The target was the bacterial small ribosomal subunit protein uS15.

Target sequence: MVMTAAQKSQVIEEHKKHEGDTGSPEVQVALLTARIEYLTGHFKTHTKDYHSRTGLLKLVGQRRKLLNYLKKVDVQRYRDLIAKLGIRK

Starting nanobody, numbered sequentially along the chain: EVQLVESGGGLVQTGGSLRLSCTASGSISSFHAMGWYRQVPGTQYELVAGISSRGSTFYEDSVKGRFTISRDNAKNTLYLQMNSLKPEDTGMYYCAGLLRRSGRTSWGQGTQVTVSS

Folding the sequences together gives this model.
């Protein structure tokens, strides 16, 4: 279990583009980022969990896909999002 | 701040082989996992193969038995051996590394693989 429903709701509220938004690139990237951060901390204390490591690689790929899409369609939204989340270019 | 540079891409015939290299500007031990991703025409971006710092590997189903991921810590290089290539393997191949300390990712600029029929 990576995130509670309350944690997911908080991320959605902080990044939604409009009321009811649960699927925009910003929301999806924010949720992926939270999961990546959680799993990264998990690896520091559970070094034998190799399935989580390959899962982390998949999440990173999914996030990059969404970021590349956002950059292509609206570079200002992309810049705002990476600044808000602290993602290095 | 470890930079990754891919090489080894090119044009090959169906059934051919290529070996991709990804050389790091610093120690590859900075990463707890590394992987090869490909972007297929039409904006798909998928993890093709991954390897952890402990040597555990992952392969996407369509490449199992044909691709082998490996690393050489002394040379700070990640490899992808690609055998029995098919036209659907055509794409831009990127290597990436997940940094131990931060969860941040280093990405290369990509190397093109084109498989002709």

Every structure, gain, loss and tie described here was computed rather than measured.

## Design 1: position 33

Ala33→Leu, in the binder's CDR1, gave a predicted gain. Alanine had reached only the target's Leu57, whereas leucine also lay against Arg53 and Leu56, probably covering more nonpolar surface. The binder's Phe58 picked up target Arg53 and Leu57, although its Arg54 lost a hydrogen bond to Thr47. This design became the template, the running best on which later edits were made.

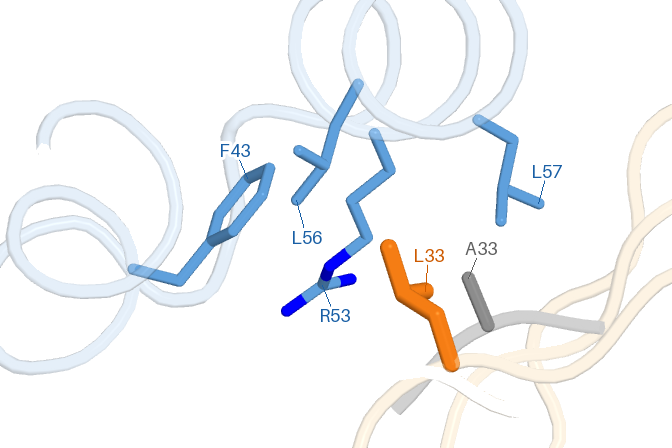
Ala33→Leu beside target Phe43, Arg53, Leu56 and Leu57, with the old side chain gray, the new one orange and target residues blue. These views use one predicted model apiece and draw its polar contacts as dashes; some don't hold up in repeat predictions, and the text doesn't count them.

## Design 2: position 52

Ser52→Thr, in CDR2, ranked level with the template. Serine had only grazed target Arg53; threonine, larger by a methyl group, rested against it without evident benefit. The edit was not kept.

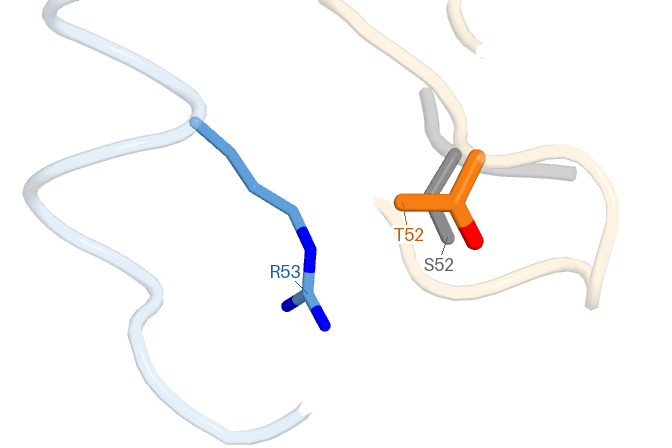
Ser52→Thr beside target Arg53.

## Design 3: positions 52, 104 and 105

Ser52→Glu, with Arg104→Asn and Thr105→Gln in CDR3, had a neutral predicted effect. Glu52 formed a salt bridge with target Arg53. Asn104 traded a hydrogen bond to the Gly86 backbone for contact with Arg88, while Gln105 loosened the contact with Val60 and the binder's His32 left Phe43. Gains and losses may have cancelled, and the template stood.

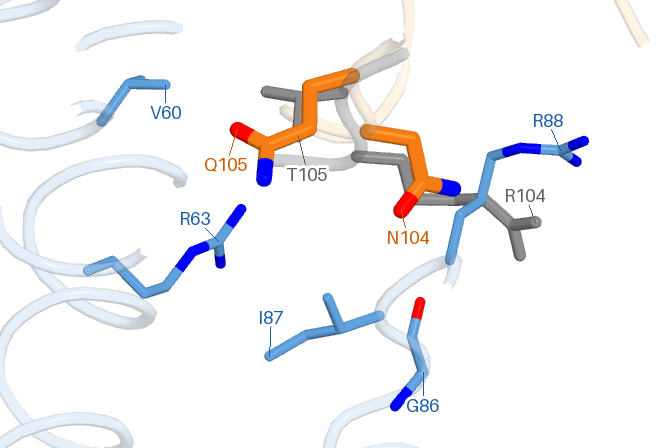
Arg104→Asn and Thr105→Gln near target Val60, Arg63, Gly86 and Arg88.

## Design 4: positions 32, 33 and 105

With His32→Tyr, Leu33→Ala and Thr105→Val, the nanobody was expected to be a weaker binder. Tyr32 added target Arg53 and Leu56 to histidine's contact with Phe43, and Val105 stayed on Val60, but Ala33 retreated to Leu57 alone. Reversing the first edit was a plausible cause, though it was not isolated here. All three edits were dropped.

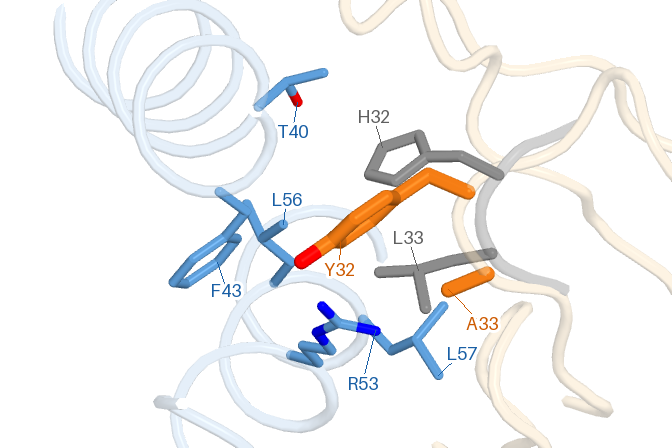
His32→Tyr and Leu33→Ala near target Phe43, Arg53, Leu56 and Leu57.

## Design 5: position 58

Phe58→Asn, in CDR2, scored alongside the template and was not adopted. The ring had covered target Arg53, Thr54 and Leu57, whereas the small amide merely brushed Thr54 and Leu57. The aromatic contact therefore appeared dispensable.

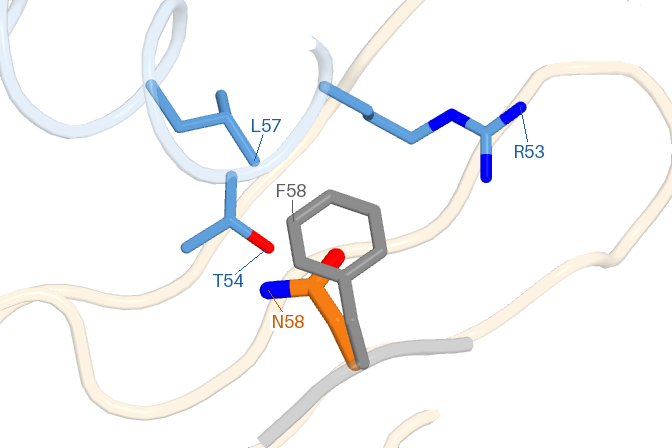
Phe58→Asn near target Arg53, Thr54 and Leu57.

## Design 6: positions 32, 103 and 105

His32→Leu, Gly103→Asn and Thr105→Ile together ranked higher. Leu32 kept the contact with target Phe43 and extended it to Lys44. Gly103 had made a backbone hydrogen bond to Arg63; Asn103 instead met Thr40 and hydrogen-bonded to Lys44. Ile105 offered Val60 a wholly nonpolar partner in place of threonine. Elsewhere, the binder's Leu33 reached Phe43, Leu98 reached Thr40, and Ser56 hydrogen-bonded to Arg53.

Both better hydrophobic matching and the new polar contacts could have helped, so no single edit could be credited. All three entered the template.

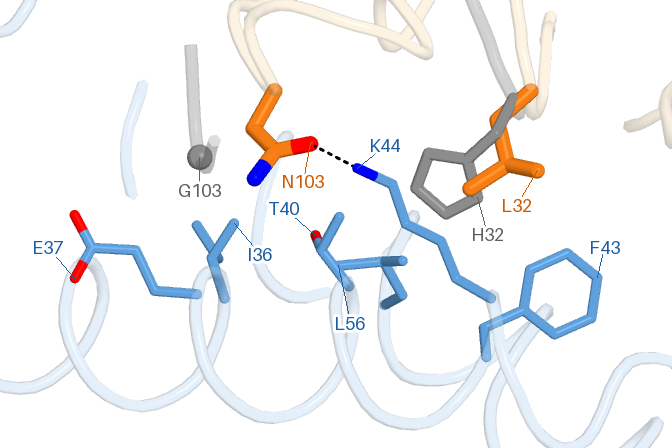
His32→Leu and Gly103→Asn near target Glu37, Thr40, Phe43 and Lys44.

## Design 7: position 100

The predicted effect of Arg100→Ile, in CDR3, was neutral. Both residues hydrogen-bonded to target Lys44 through their own backbone, which probably explained why the side chain mattered little. Arginine was retained.

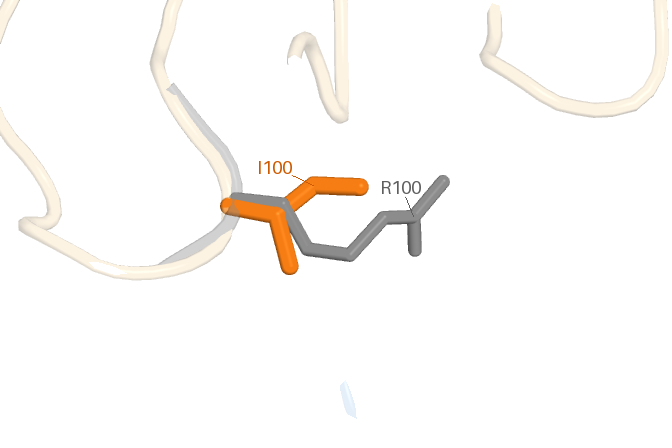
Arg100→Ile, with no target residue close enough to be drawn.

## Design 8: positions 34, 58 and 98

Met34→Val, Phe58→Gln and Leu98→Gly brought a large predicted loss and were discarded. The complex could not be modelled reliably, so the new contacts were unknown. In the template, Met34 had skimmed target Leu57, Phe58 had covered Arg53, Thr54 and Leu57, and Leu98 had met Thr40 and Leu56. Since position 58 had tolerated asparagine, suspicion fell on removing the Leu98 side chain or disturbing the nanobody's core at position 34, but neither was tested alone.

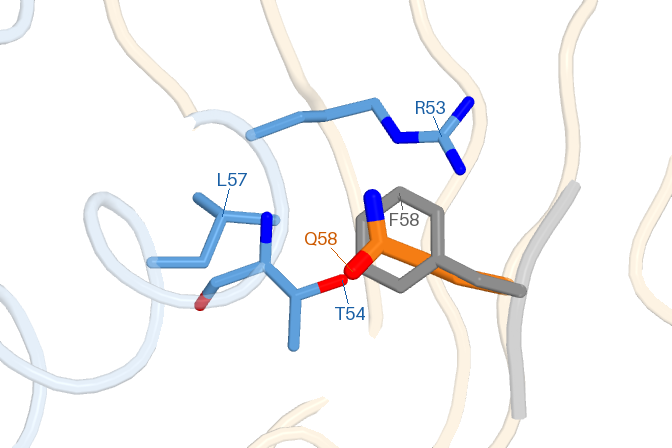
Phe58→Gln, with the variant laid onto the earlier design's pose, near target Arg53, Thr54 and Leu57.

## Design 9: position 50

Gly50→Ala, in CDR2, scored far below the template. Either residue made only marginal contact with target Leu57, yet the binder's Leu47 lost Lys58, and its Phe58 lost Arg53 and Leu57. The added methyl group may have crowded its neighbours or shifted the binding face, although the contacts did not account for so large a loss. Glycine stayed.

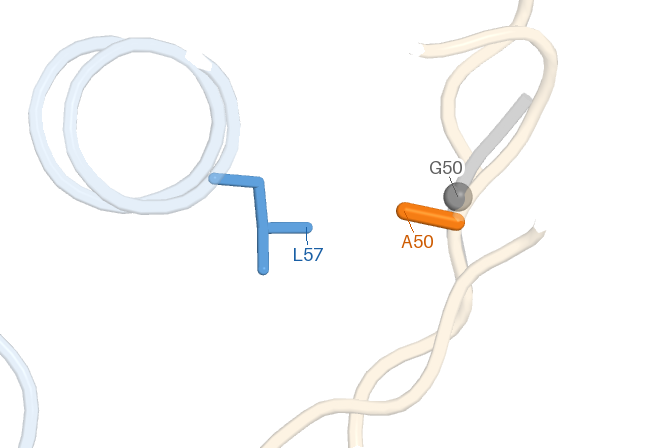
Gly50→Ala beside target Leu57.

## Design 10: position 33

Leu33→Ile produced no clear predicted gain or loss. Isoleucine held target Arg53 and Leu57 but gave up Phe43 and Leu56, suggesting that a medium-sized aliphatic side chain mattered more than its exact contacts. The template kept leucine.

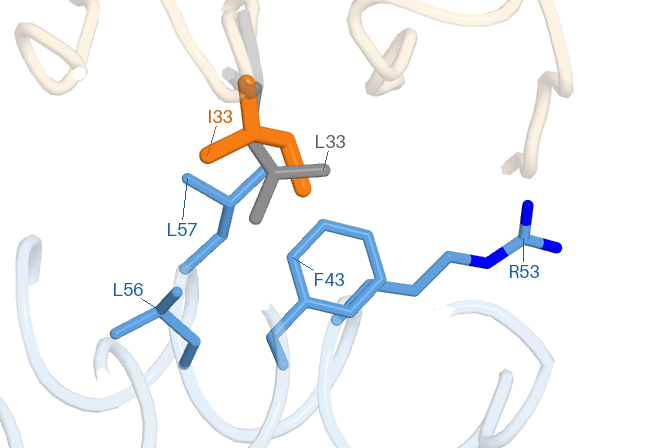
Leu33→Ile near target Phe43, Arg53, Leu56 and Leu57.

## Design 11: position 56

With Ser56→Gln, in CDR2, the nanobody was expected to bind about as well as before. The longer side chain preserved the hydrogen bond to target Arg53 and lay along Tyr50 and Arg53, while the binder's Leu98 lost Leu56. Either polar residue seemed adequate, and serine remained.

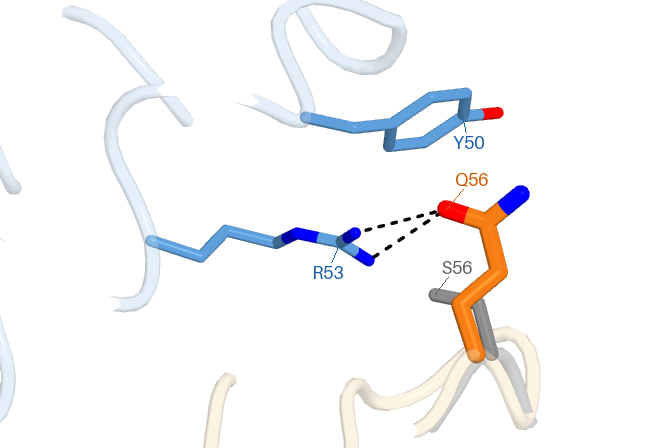
Ser56→Gln beside target Tyr50 and Arg53.

## Design 12: position 58

Phe58→Thr tied with the template and was set aside. A hydrogen bond to target Thr54 replaced the ring's contacts with Arg53, Thr54 and Leu57. As with asparagine, a small polar residue appeared sufficient here.

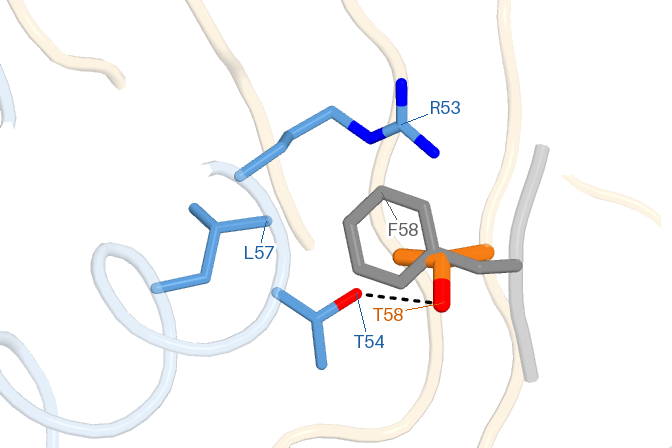
Phe58→Thr near target Arg53, Thr54 and Leu57.

## Design 13: position 54

Arg54→Leu, in CDR2, left the ranking essentially unchanged. Arginine had only skirted target Thr47 and Lys48, and leucine just reached Thr47. At this edge of the interface, charge seemed to matter little. The edit was not carried forward.

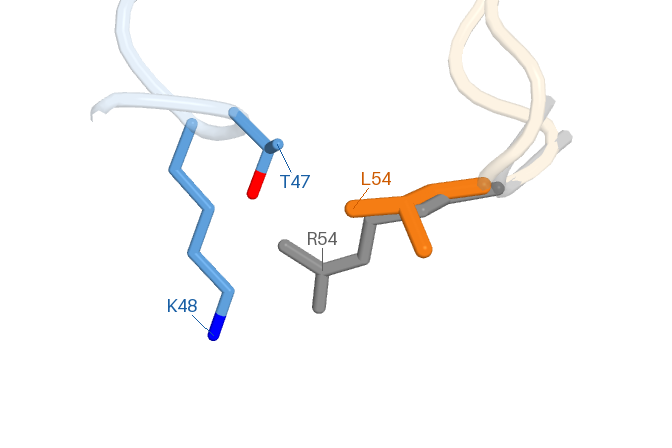
Arg54→Leu near target Thr47 and Lys48.

## Design 14: position 98

For Leu98→Ile, in CDR3, the predicted effect was positive. Isoleucine kept target Leu56 but lost Thr40, and the binder's Arg54 regained its hydrogen bond to Thr47. Branching nearer the backbone may have settled the loop more favorably, but the contacts did not clearly explain the gain. This became the new template.

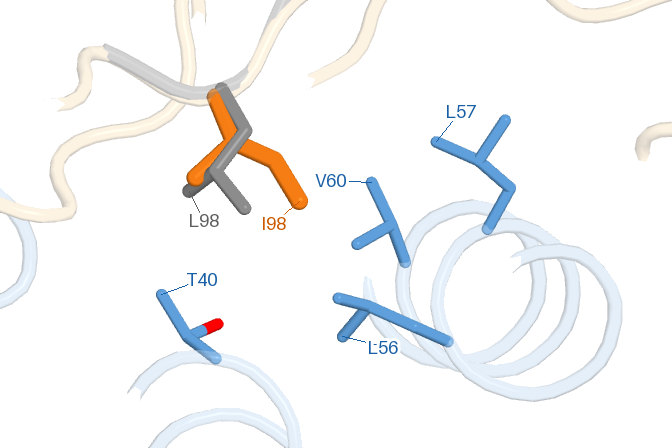
Leu98→Ile near target Thr40, Leu56, Leu57 and Val60.

## Design 15: position 33

Leu33→Tyr ranked far lower and was rejected. Leucine had nestled against target Arg53, Leu56 and Leu57, but with tyrosine no dependable binding arrangement emerged. A rigid ring with a polar tip was probably too bulky for a site that had accepted leucine and isoleucine.

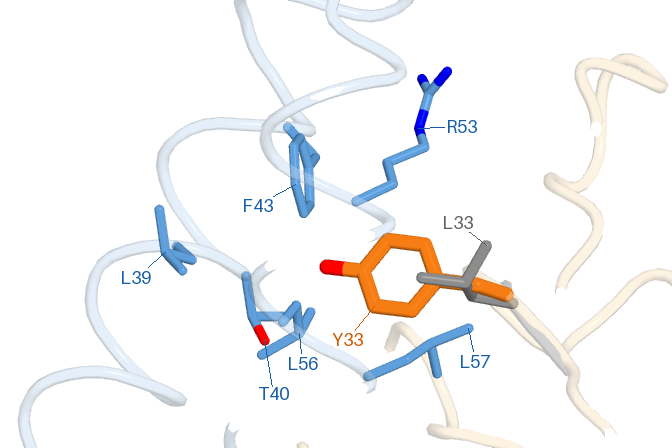
Leu33→Tyr near target Phe43, Arg53, Leu56 and Leu57.

## Design 16: positions 33, 104 and 105

Combining Leu33→Tyr, Arg104→Gly and Ile105→Val led to a large predicted loss. Tyr33 met target Arg53 and Leu57 but not Leu56, Gly104 lost arginine's faint contact with Arg88, and Val105 remained on Val60. The binder's Leu32 also left Lys44, Tyr37 left Gly61, and Ser56 lost its hydrogen bond to Arg53. Tyrosine alone had been enough for a large loss, and the other edits did not offset it. The template was unchanged.

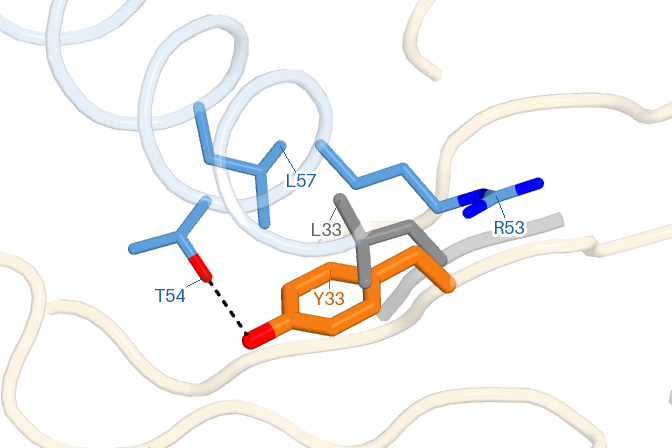
Leu33→Tyr, with the old binder laid onto the new pose, near target Arg53, Thr54 and Leu57.

## The final design and the target's preferences

Design 14 was the best overall, carrying His32→Leu, Ala33→Leu, Leu98→Ile, Gly103→Asn and Thr105→Ile. It ranked far above the starting nanobody, with moderate confidence in its modelled interface.

Final sequence: EVQLVESGGGLVQTGGSLRLSCTASGSISSFLLMGWYRQVPGTQYELVAGISSRGSTFYEDSVKGRFTISRDNAKNTLYLQMNSLKPEDTGMYYCAGILRRSNRISWGQGTQVTVSS

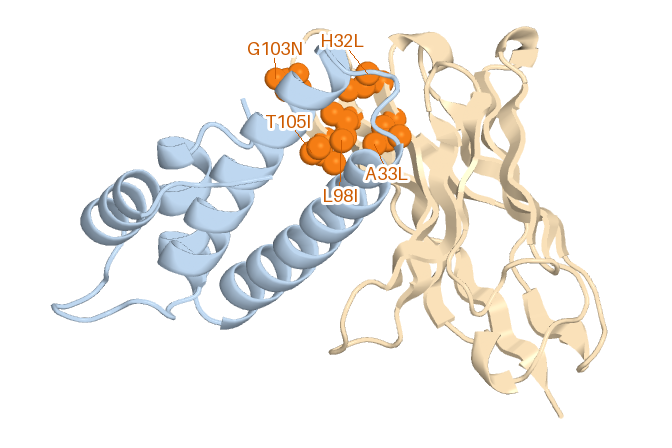
The whole final complex, with the target pale blue, the binder pale orange and side chains that differ from the start as orange spheres.

The predictions favored medium-sized aliphatic side chains against the target's helical surface: leucine or isoleucine at binder position 33, facing Arg53 and Leu57, and isoleucine at 98, facing Leu56. Leu32 on target Phe43 and Lys44, Ile105 on Val60, and Asn103, finally hydrogen-bonded to Glu37 and Lys44, were favored as a group. The binder's framework residues Tyr37, Tyr45, Leu47 and Trp107 covered the target from Leu57 to Asn68, but were never varied.

Binder positions 52, 54, 56, 58 and 100 accepted the single substitutions tried without predicted benefit. The predictions argued against tyrosine or a return to alanine at 33, against even a methyl group at Gly50 and, less certainly, against stripping the hydrophobic side chain from position 98.